# Editing a minibinder against ejaculatory bulb-specific protein 3

We began with a 64-residue, three-helix minibinder that laid its first helix across a largely helical surface of ejaculatory bulb-specific protein 3, from Obtectomera.

Starting binder: SPSAHLLFQLIFIVAAMIGAGNPEMQREAERIYERAEAVPEDDEEEYRKFVRELLRLMRRARSQ

Target: MNVDDVISNRRLLIAYVKCVLEKGRCTPEGKELKSHITEALQSGCDKCTDRQRRSIRKVIKHLIHNENNYWNQLVNMYDPNKIYSKMYERELGTI

Co-folded model of the target and the binder:
């Protein structure tokens, strides 16, 4: 599993989260990442591979449990009707 | 400066979500990931190249 670097490097993770939330500076790559966030959430993951699904779930679980304030800000900005985030919260819950 | 490996993982996650309903894009993203797995995680230059490949793939999918 290769997303462990994302989780273990909080400073860099939060820098990208702040970029996406328009609360921090964006690198060129961060700007491009941000431009795809709405589209990514709307597509869902019904046909994701097991690797993709595990990677997505691991990062989202980390945000829900360890960066809950930022998670809520992301939901308010990109999924205000909670169509997609409710699924992740139900599946990954508070543990 | 940001770790290219970390950036690659973030962008792959977004590409995977966008490509879930697009089999061609999904196959291309998975091929890029498989190539990246063979490269040492501290090879910043090579991971920046993989990042650019994923970004190009995402841009192509958007213009479709």
């Amino acid at each position: 599993m290769n997303v462990d670097d994302v989780i273990s490097n909080r400073r860099l993770l939060i820098a990208y989260v702040k970029c996406v939330l328009e609360k921090g500076r964006c690198t060129p790559e961060g700007k491009e990442l941000k431009s795809h966030i709405t589209e990514a959430l709307q597509s869902g993951c019904d046909k994701c591979t097991d690797r993709q699904r595990r990677s997505i779930r691991k990062v989202i679980k980390h945000l829900i449990h360890n960066e809950n304030n930022y998670w809520n800000q992301l939901v308010n900005m990109y999924d205000p009707n909670k169509i997609y985030s409710k699924m992740y919260e139900r599946e990954l819950g508070t543990i | 400066s940001p770790s290219a490996h970390l950036l690659f993982q973030l962008i792959f996650i977004v590409a995977a979500m966008i490509g879930a309903g697009n089999p061609e894009m999904q196959r291309e993203a998975e091929r890029i990931y498989e190539r990246a797995e063979a490269v040492p995680e501290d090879d910043e230059e090579e991971y920046r190249k993989f990042v650019r490949e994923l970004l190009r793939l995402m841009r192509r999918a958007r213009s479709q």

Along helix 1, binder L6, L10, I13 and M17 met a nonpolar stretch that included target V6, Y16, L41 and I56. Helix 2 made polar contacts with target R51 and Q52, while arginines on helix 3 paired with target E32 and E39.

Every structure and outcome here was computed, and none was tested experimentally. Each variant was built on the best design so far, the baseline, and edits always refer to binder residues.

## E30G+E34Y+E41D+L55M

On helix 2, E30 formed a salt bridge with target R51 and a hydrogen bond with Q52, while E34 had no steady partner. Loop residue E41 lay near target D5, and L55 on helix 3 touched target E32. This variant was predicted to engage the target far less strongly than the baseline did. No reliable pose emerged. Glycine may have cost both polar contacts and helix stability.

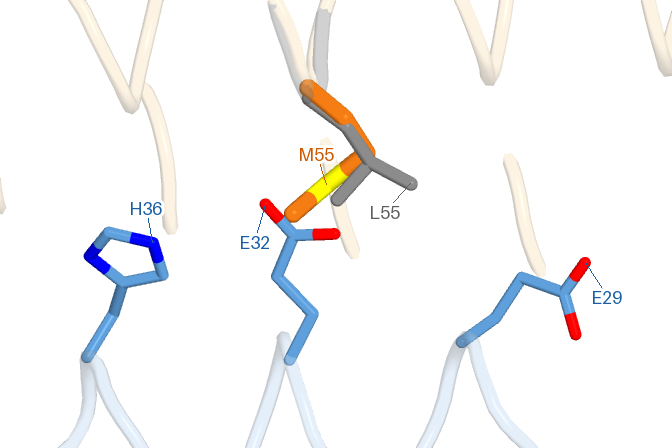
L55M laid onto the earlier pose near target E29, E32 and H36, with the old side chain gray, the new one orange and target residues blue. Only one of the repeated predictions is pictured each time, with dashes for its possible hydrogen bonds; the description keeps to bonds found in a majority of the models.

## S3A+A20I+E30D

On helix 1, S3 grazed target L12 and A20 touched target C45; E30 held target R51 and Q52. The prediction was an improvement, and this became the baseline. A3 still grazed target L12, I20 had no steady partner, and D30 only brushed target Q52. Binder R62 gained a hydrogen bond to target S35, while F12 lost target Q52 and I13 lost target I56 and V59. These contacts did not readily explain the gain.

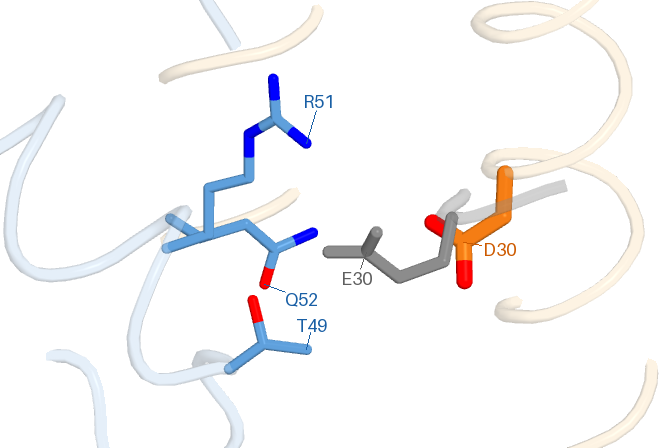
E30D with target T49, R51 and Q52.

## L10F+M17W+Q26T+E41A

L10 rested on target Y16, and M17 sat among target A40, L41 and I56. Q26 skimmed target K47, and E41 lay near the like-charged target D5. In this variant, predicted recognition of the target was much poorer. Its placement was uncertain, but the larger aromatic rings may have crowded helix 1 away.

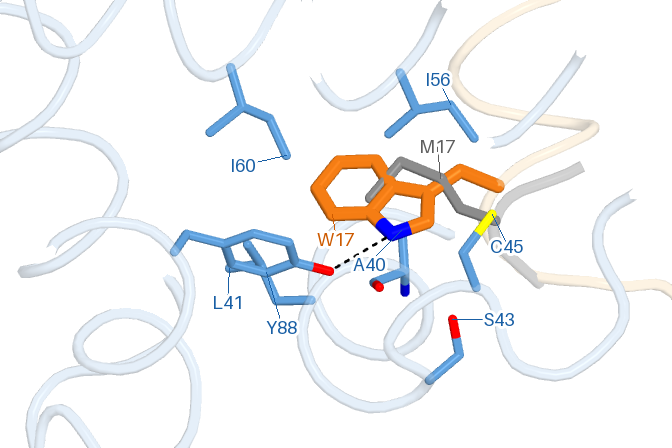
M17W with target A40, L41, I56 and Y88.

## L6H+Y33L+E41Q+M58L

L6 nestled among target V6, N9, L12 and Y16. Y33 touched target M1, E41 neighbored target D5, and M58 met target H36. When introduced together, these edits severely impaired modeled binding, leaving no dependable pose. A polar histidine plausibly suited that mostly nonpolar patch less than leucine did.

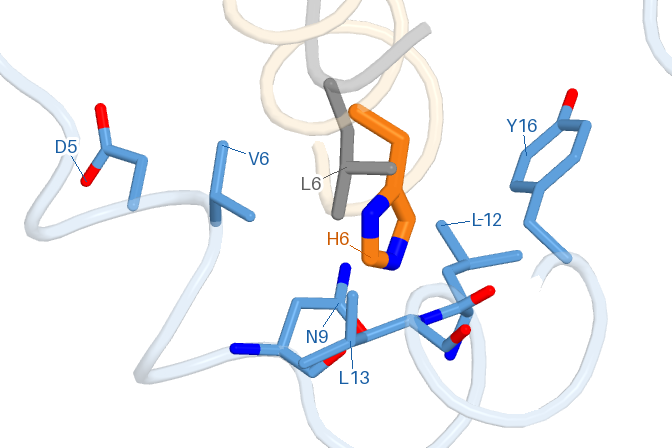
L6H laid onto the earlier pose among target V6, N9, L12 and Y16.

## L6H+V14M+R59F

Here the same L6 edit came with changes at V14, which touched target L33 and H36, and R59, which formed a salt bridge with target E32. The binder was predicted to be far looser than the baseline, and its contacts were unresolved. Histidine was again a suspect, though the lost charge pair or the longer side chain at 14 could also explain it.

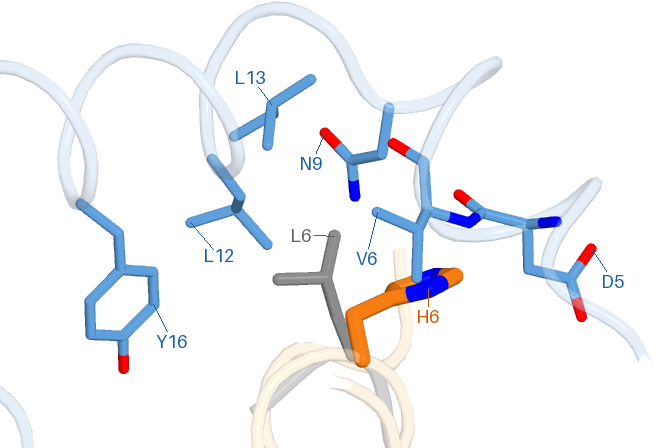
L6H overlaid on the earlier pose beside target V6, L12, L13 and Y16.

## I13T+D30H+L55M

In this baseline, I13 lay against target M1 and V3, D30 brushed target Q52, and L55 leaned on target E29 and E32. After these edits, the binder showed a large loss in predicted affinity. It could not be placed reliably; threonine may have put a hydroxyl where nonpolar packing was needed.

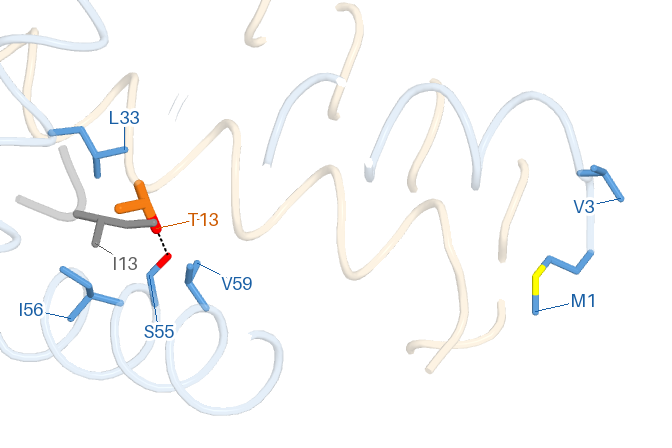
I13T with target M1, V3, I56 and V59.

## L10I+I11V+A16P

All of these sat on helix 1: L10 against target Y16, I11 just reaching target L33, and A16 against target Q52. The modeled variant engaged the target far less strongly than the baseline did, with no trustworthy pose. Proline was the likeliest cause, because it lacks the backbone NH that a helix needs for hydrogen bonding.

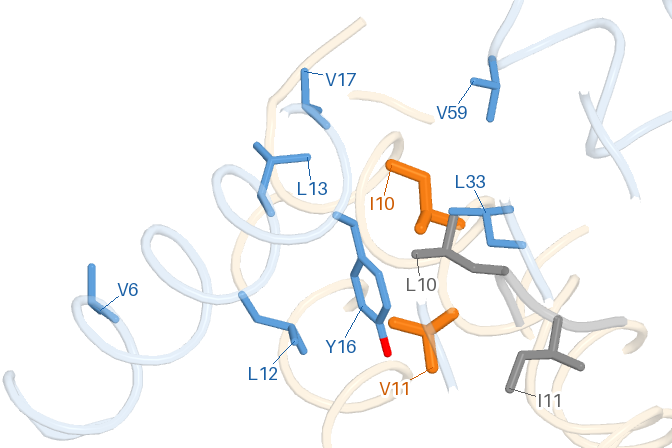
L10I+I11V with target V6, Y16 and L33.

## A3S+L7R+F12V+I13V

A3 grazed target L12, and L7 covered target Y16 and E29. F12 and I13 both touched target M1, with I13 also reaching target V3. The prediction was a steep regression from the baseline. New contacts could not be assigned. The valines may have removed too much nonpolar surface, whatever arginine might have offered target E29.

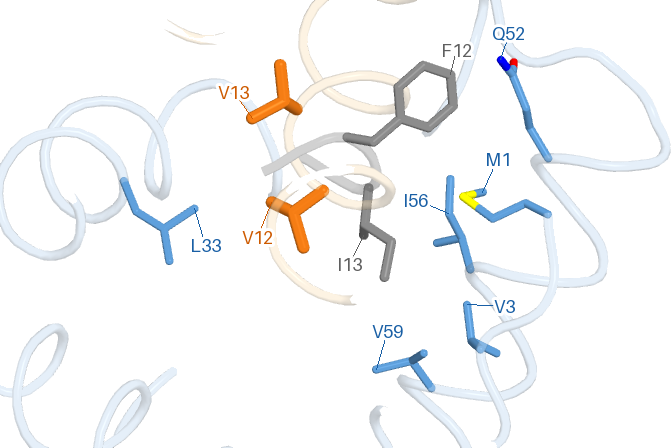
F12V+I13V laid onto the earlier pose near target M1, V3 and I56.

## V14I+L55F+R62H

V14 touched target L33 and H36, L55 met target E29 and E32, and R62 hydrogen-bonded to target S35 and H36. In this variant, computed recognition was far poorer, and the pose was uncertain. Histidine perhaps fell short of arginine's partners, or the added bulk at 14 and 55 may have prevented close approach.

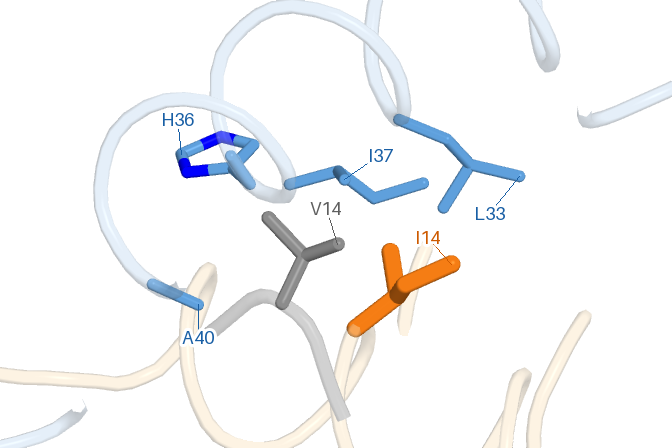
V14I with target L33, H36, I37 and A40.

## L6F+Q9K+A16E+Y33R

Recall that L6 sat among target V6, N9, L12 and Y16. Q9 touched target V6, A16 met target Q52, and Y33 met target M1. When introduced together, these edits improved predicted binding, and all were carried into the new baseline.

F6 kept leucine's partners and added target L13. K9 lay along target M1, D5 and V6, forming a salt bridge with that aspartate and a hydrogen bond to the backbone of target N2. E16 touched target I56, and R33 stayed on target M1. Elsewhere, L10 gained target L33 and I13 regained target I56 and V59, while binder H5, I13 and V14 lost target D5, M1 and H36, respectively. Fuller packing at 6 and charge pairing at 9 were plausible reasons, though neither edit was tried alone.

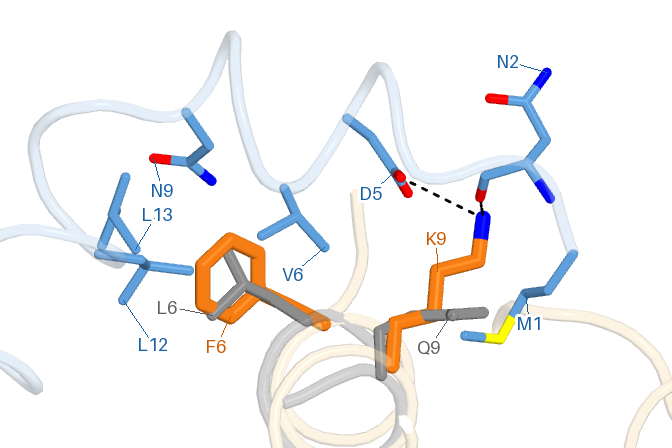
L6F+Q9K with target M1, N2, D5, V6 and L13.

## F6Y+L7Y+K9W+V51Y

F6 now occupied the patch around target L13, and K9 paired with target D5. L7 touched target Y16 and shared target E29 with V51 of helix 3. The binder was expected to be much looser than the baseline. No clear pose emerged, but tryptophan could not keep the salt bridge, and the tyrosines may have added unwelcome bulk and polarity.

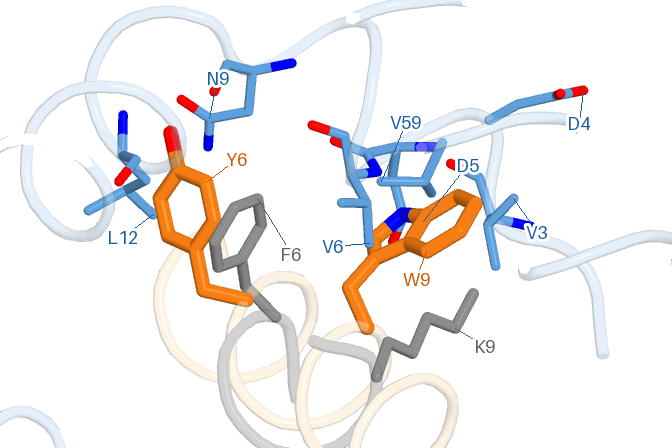
F6Y+K9W laid onto the earlier pose near target D5, V6, N9 and L12.

## F12A+I13L+M17L+I18A

F12 touched target M1, and I13 met target V3, I56 and V59. Further along, M17 reached target A40, L41 and I56, and I18 covered target H36, E39 and A40. After these edits, predicted affinity fell far below the baseline's, with no dependable placement. The alanines probably left gaps, and leucine, though still nonpolar, may have had a less suitable shape.

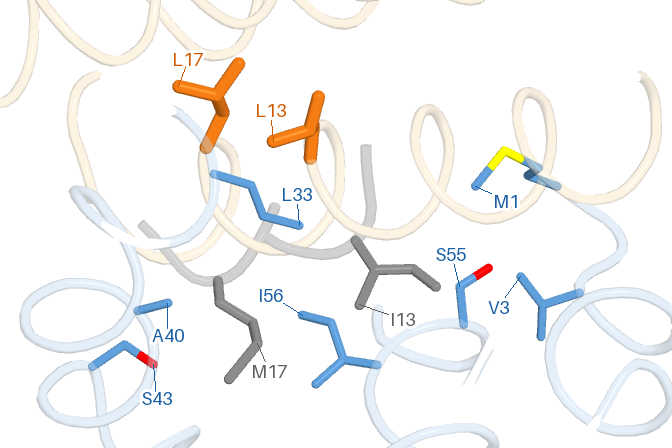
I13L+M17L overlaid on the earlier pose near target V3, A40 and I56.

## K9S+E16T+I18Y+V51I

K9 held target N2 and D5, and E16 touched target I56. I18 lay on target H36, E39 and A40, and V51 on target E29. This variant was predicted to engage the target much less strongly than the baseline did. Its contacts were unresolved. Serine, short and neutral, was unlikely to replace lysine's reach or charge.

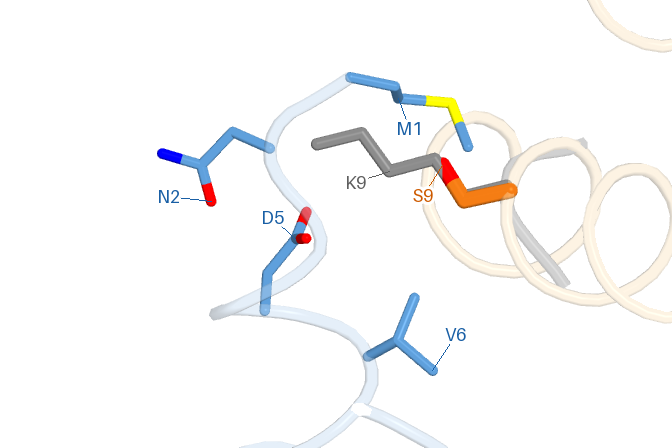
K9S laid onto the earlier pose beside target M1, N2, D5 and V6.

## L7V+K9M+E16Q

L7 rested on target Y16 and E29, K9 paired with target D5, and E16 met target I56. The computed result was a large regression, without a reliable pose. Methionine is long like lysine but uncharged, which hinted that charge mattered at 9. The shorter valine at 7 could also have contributed.

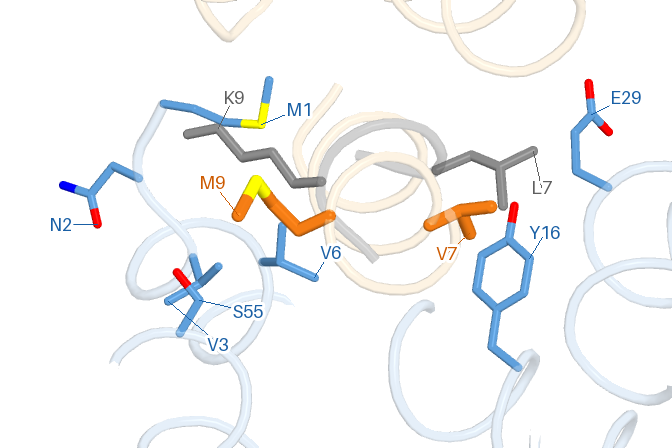
L7V+K9M with target M1, N2, Y16 and E29.

## F6L+I13L+I18L+I20A

These edits restored the starting residues at F6, which reached target L13 and Y16, and I20, which by now touched target C45. They also reshaped I13, against target V3, I56 and V59, and I18, against target H36, E39 and A40. Predicted recognition was much poorer.

This time we had a pose to read. Binder L6 touched target D5 but lacked target L13 and Y16. Binder L13 added target M1 and S55, L18 kept the same partners, and A20 met target K47. L10 lost target L33 and gained target V6, while E16 traded target I56 for Q52. Thinner packing at 6 may have mattered, but leucine had served there in earlier baselines, so the other edits likely shared the cost.

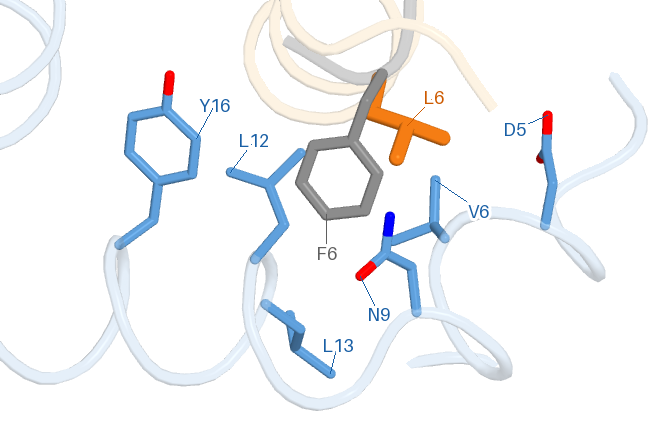
F6L with target V6, L12, L13 and Y16.

## L7I+K9M+V14A+E37D

L7 touched target Y16 and E29, K9 held target D5, and V14 met target L33; E37 on helix 2 had no lasting contact. When introduced into the baseline, these edits greatly impaired predicted binding. The pose was uncertain. Removing lysine's charge was again a possible cause, as was a gap left by alanine.

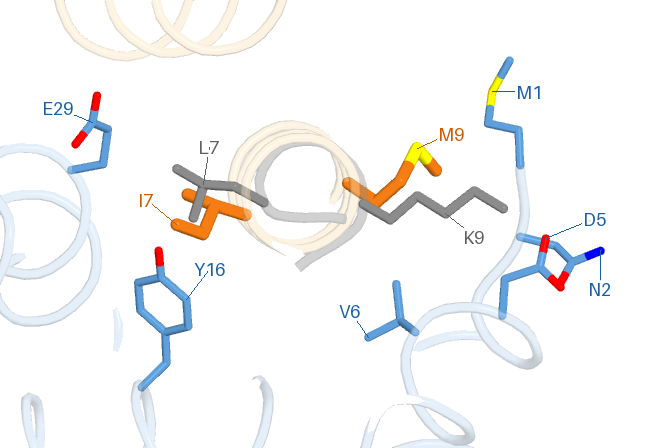
L7I+K9M with target N2, D5, Y16 and E29.

## F6A+F12Y+E16K+I20M

F6 filled the patch between target V6 and Y16, while F12, E16 and I20 touched target M1, I56 and C45, respectively. The modeled binder was likely far looser than the baseline and had no settled placement. Replacing the ring at 6 with a methyl group probably sacrificed packing; the effect of reversing the charge at 16 could not be separated.

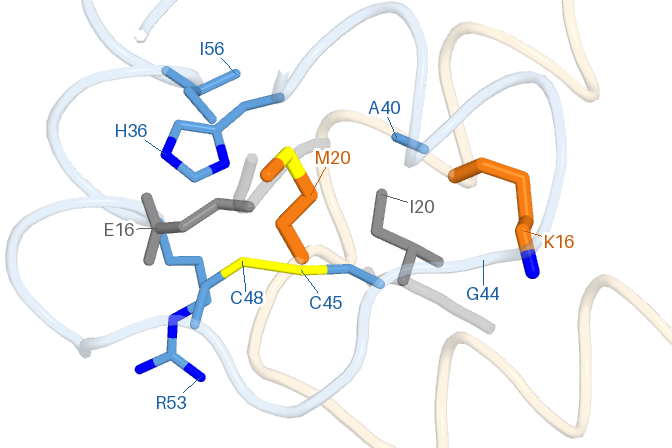
E16K+I20M with target C45, R53 and I56.

## V14Y+M17W+E37V+R59K

V14 touched target L33, and M17 lay among target A40, L41 and I56, its backbone hydrogen-bonded to target S43. E37 had no steady partner, and R59 paired with target E32. After these edits, the binder showed a large loss in computed affinity. No dependable pose emerged. As with the earlier M17W variant, crowding by large rings was a reasonable guess.

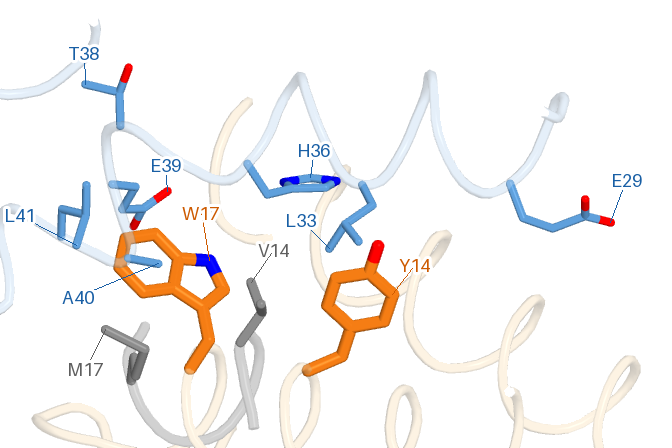
V14Y+M17W laid onto the earlier pose near target L33, H36, A40 and L41.

## S3A+L6F+Q9K+A16E+A20I+E30D+Y33R

The best design combined S3A+A20I+E30D with L6F+Q9K+A16E+Y33R. It was predicted to bind far better than the starting design, and its interface was modeled with confidence.

Final binder: SPAAHFLFKLIFIVAEMIGIGNPEMQREADRIRERAEAVPEDDEEEYRKFVRELLRLMRRARSQ

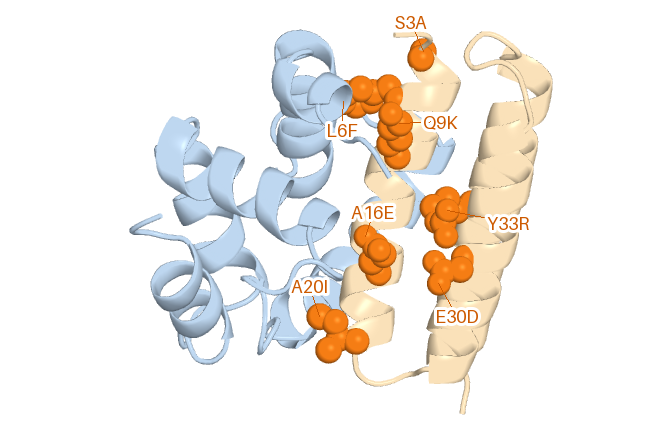
The final complex, with the target pale blue, the binder pale orange and side chains changed from the start as orange spheres.

So what did this target want? Since edits always came in groups, the preferences at single positions remained inferences.

The predictions favored an unbroken helix 1 with a closely fitted nonpolar face. That meant phenylalanine at 6 against target L13 and Y16, leucines at 7 and 10 beside target Y16, and isoleucine at 13 against target V3, I56 and V59. Further along, they favored a compact valine at 14 on target L33, with a flexible methionine at 17 and isoleucine at 18 around target A40.

Around that face, they favored positive side chains opposite the target's acids: K9 with target D5 and, on helix 3, R52 with target E29 and R59 with target E32. The starting salt bridge from binder E30 proved dispensable in the models.

The predictions disfavored combinations that put polar or small residues at 6 or 13, removed the charge at 9, enlarged 14, placed tryptophan at 17, or introduced proline into the middle of helix 1.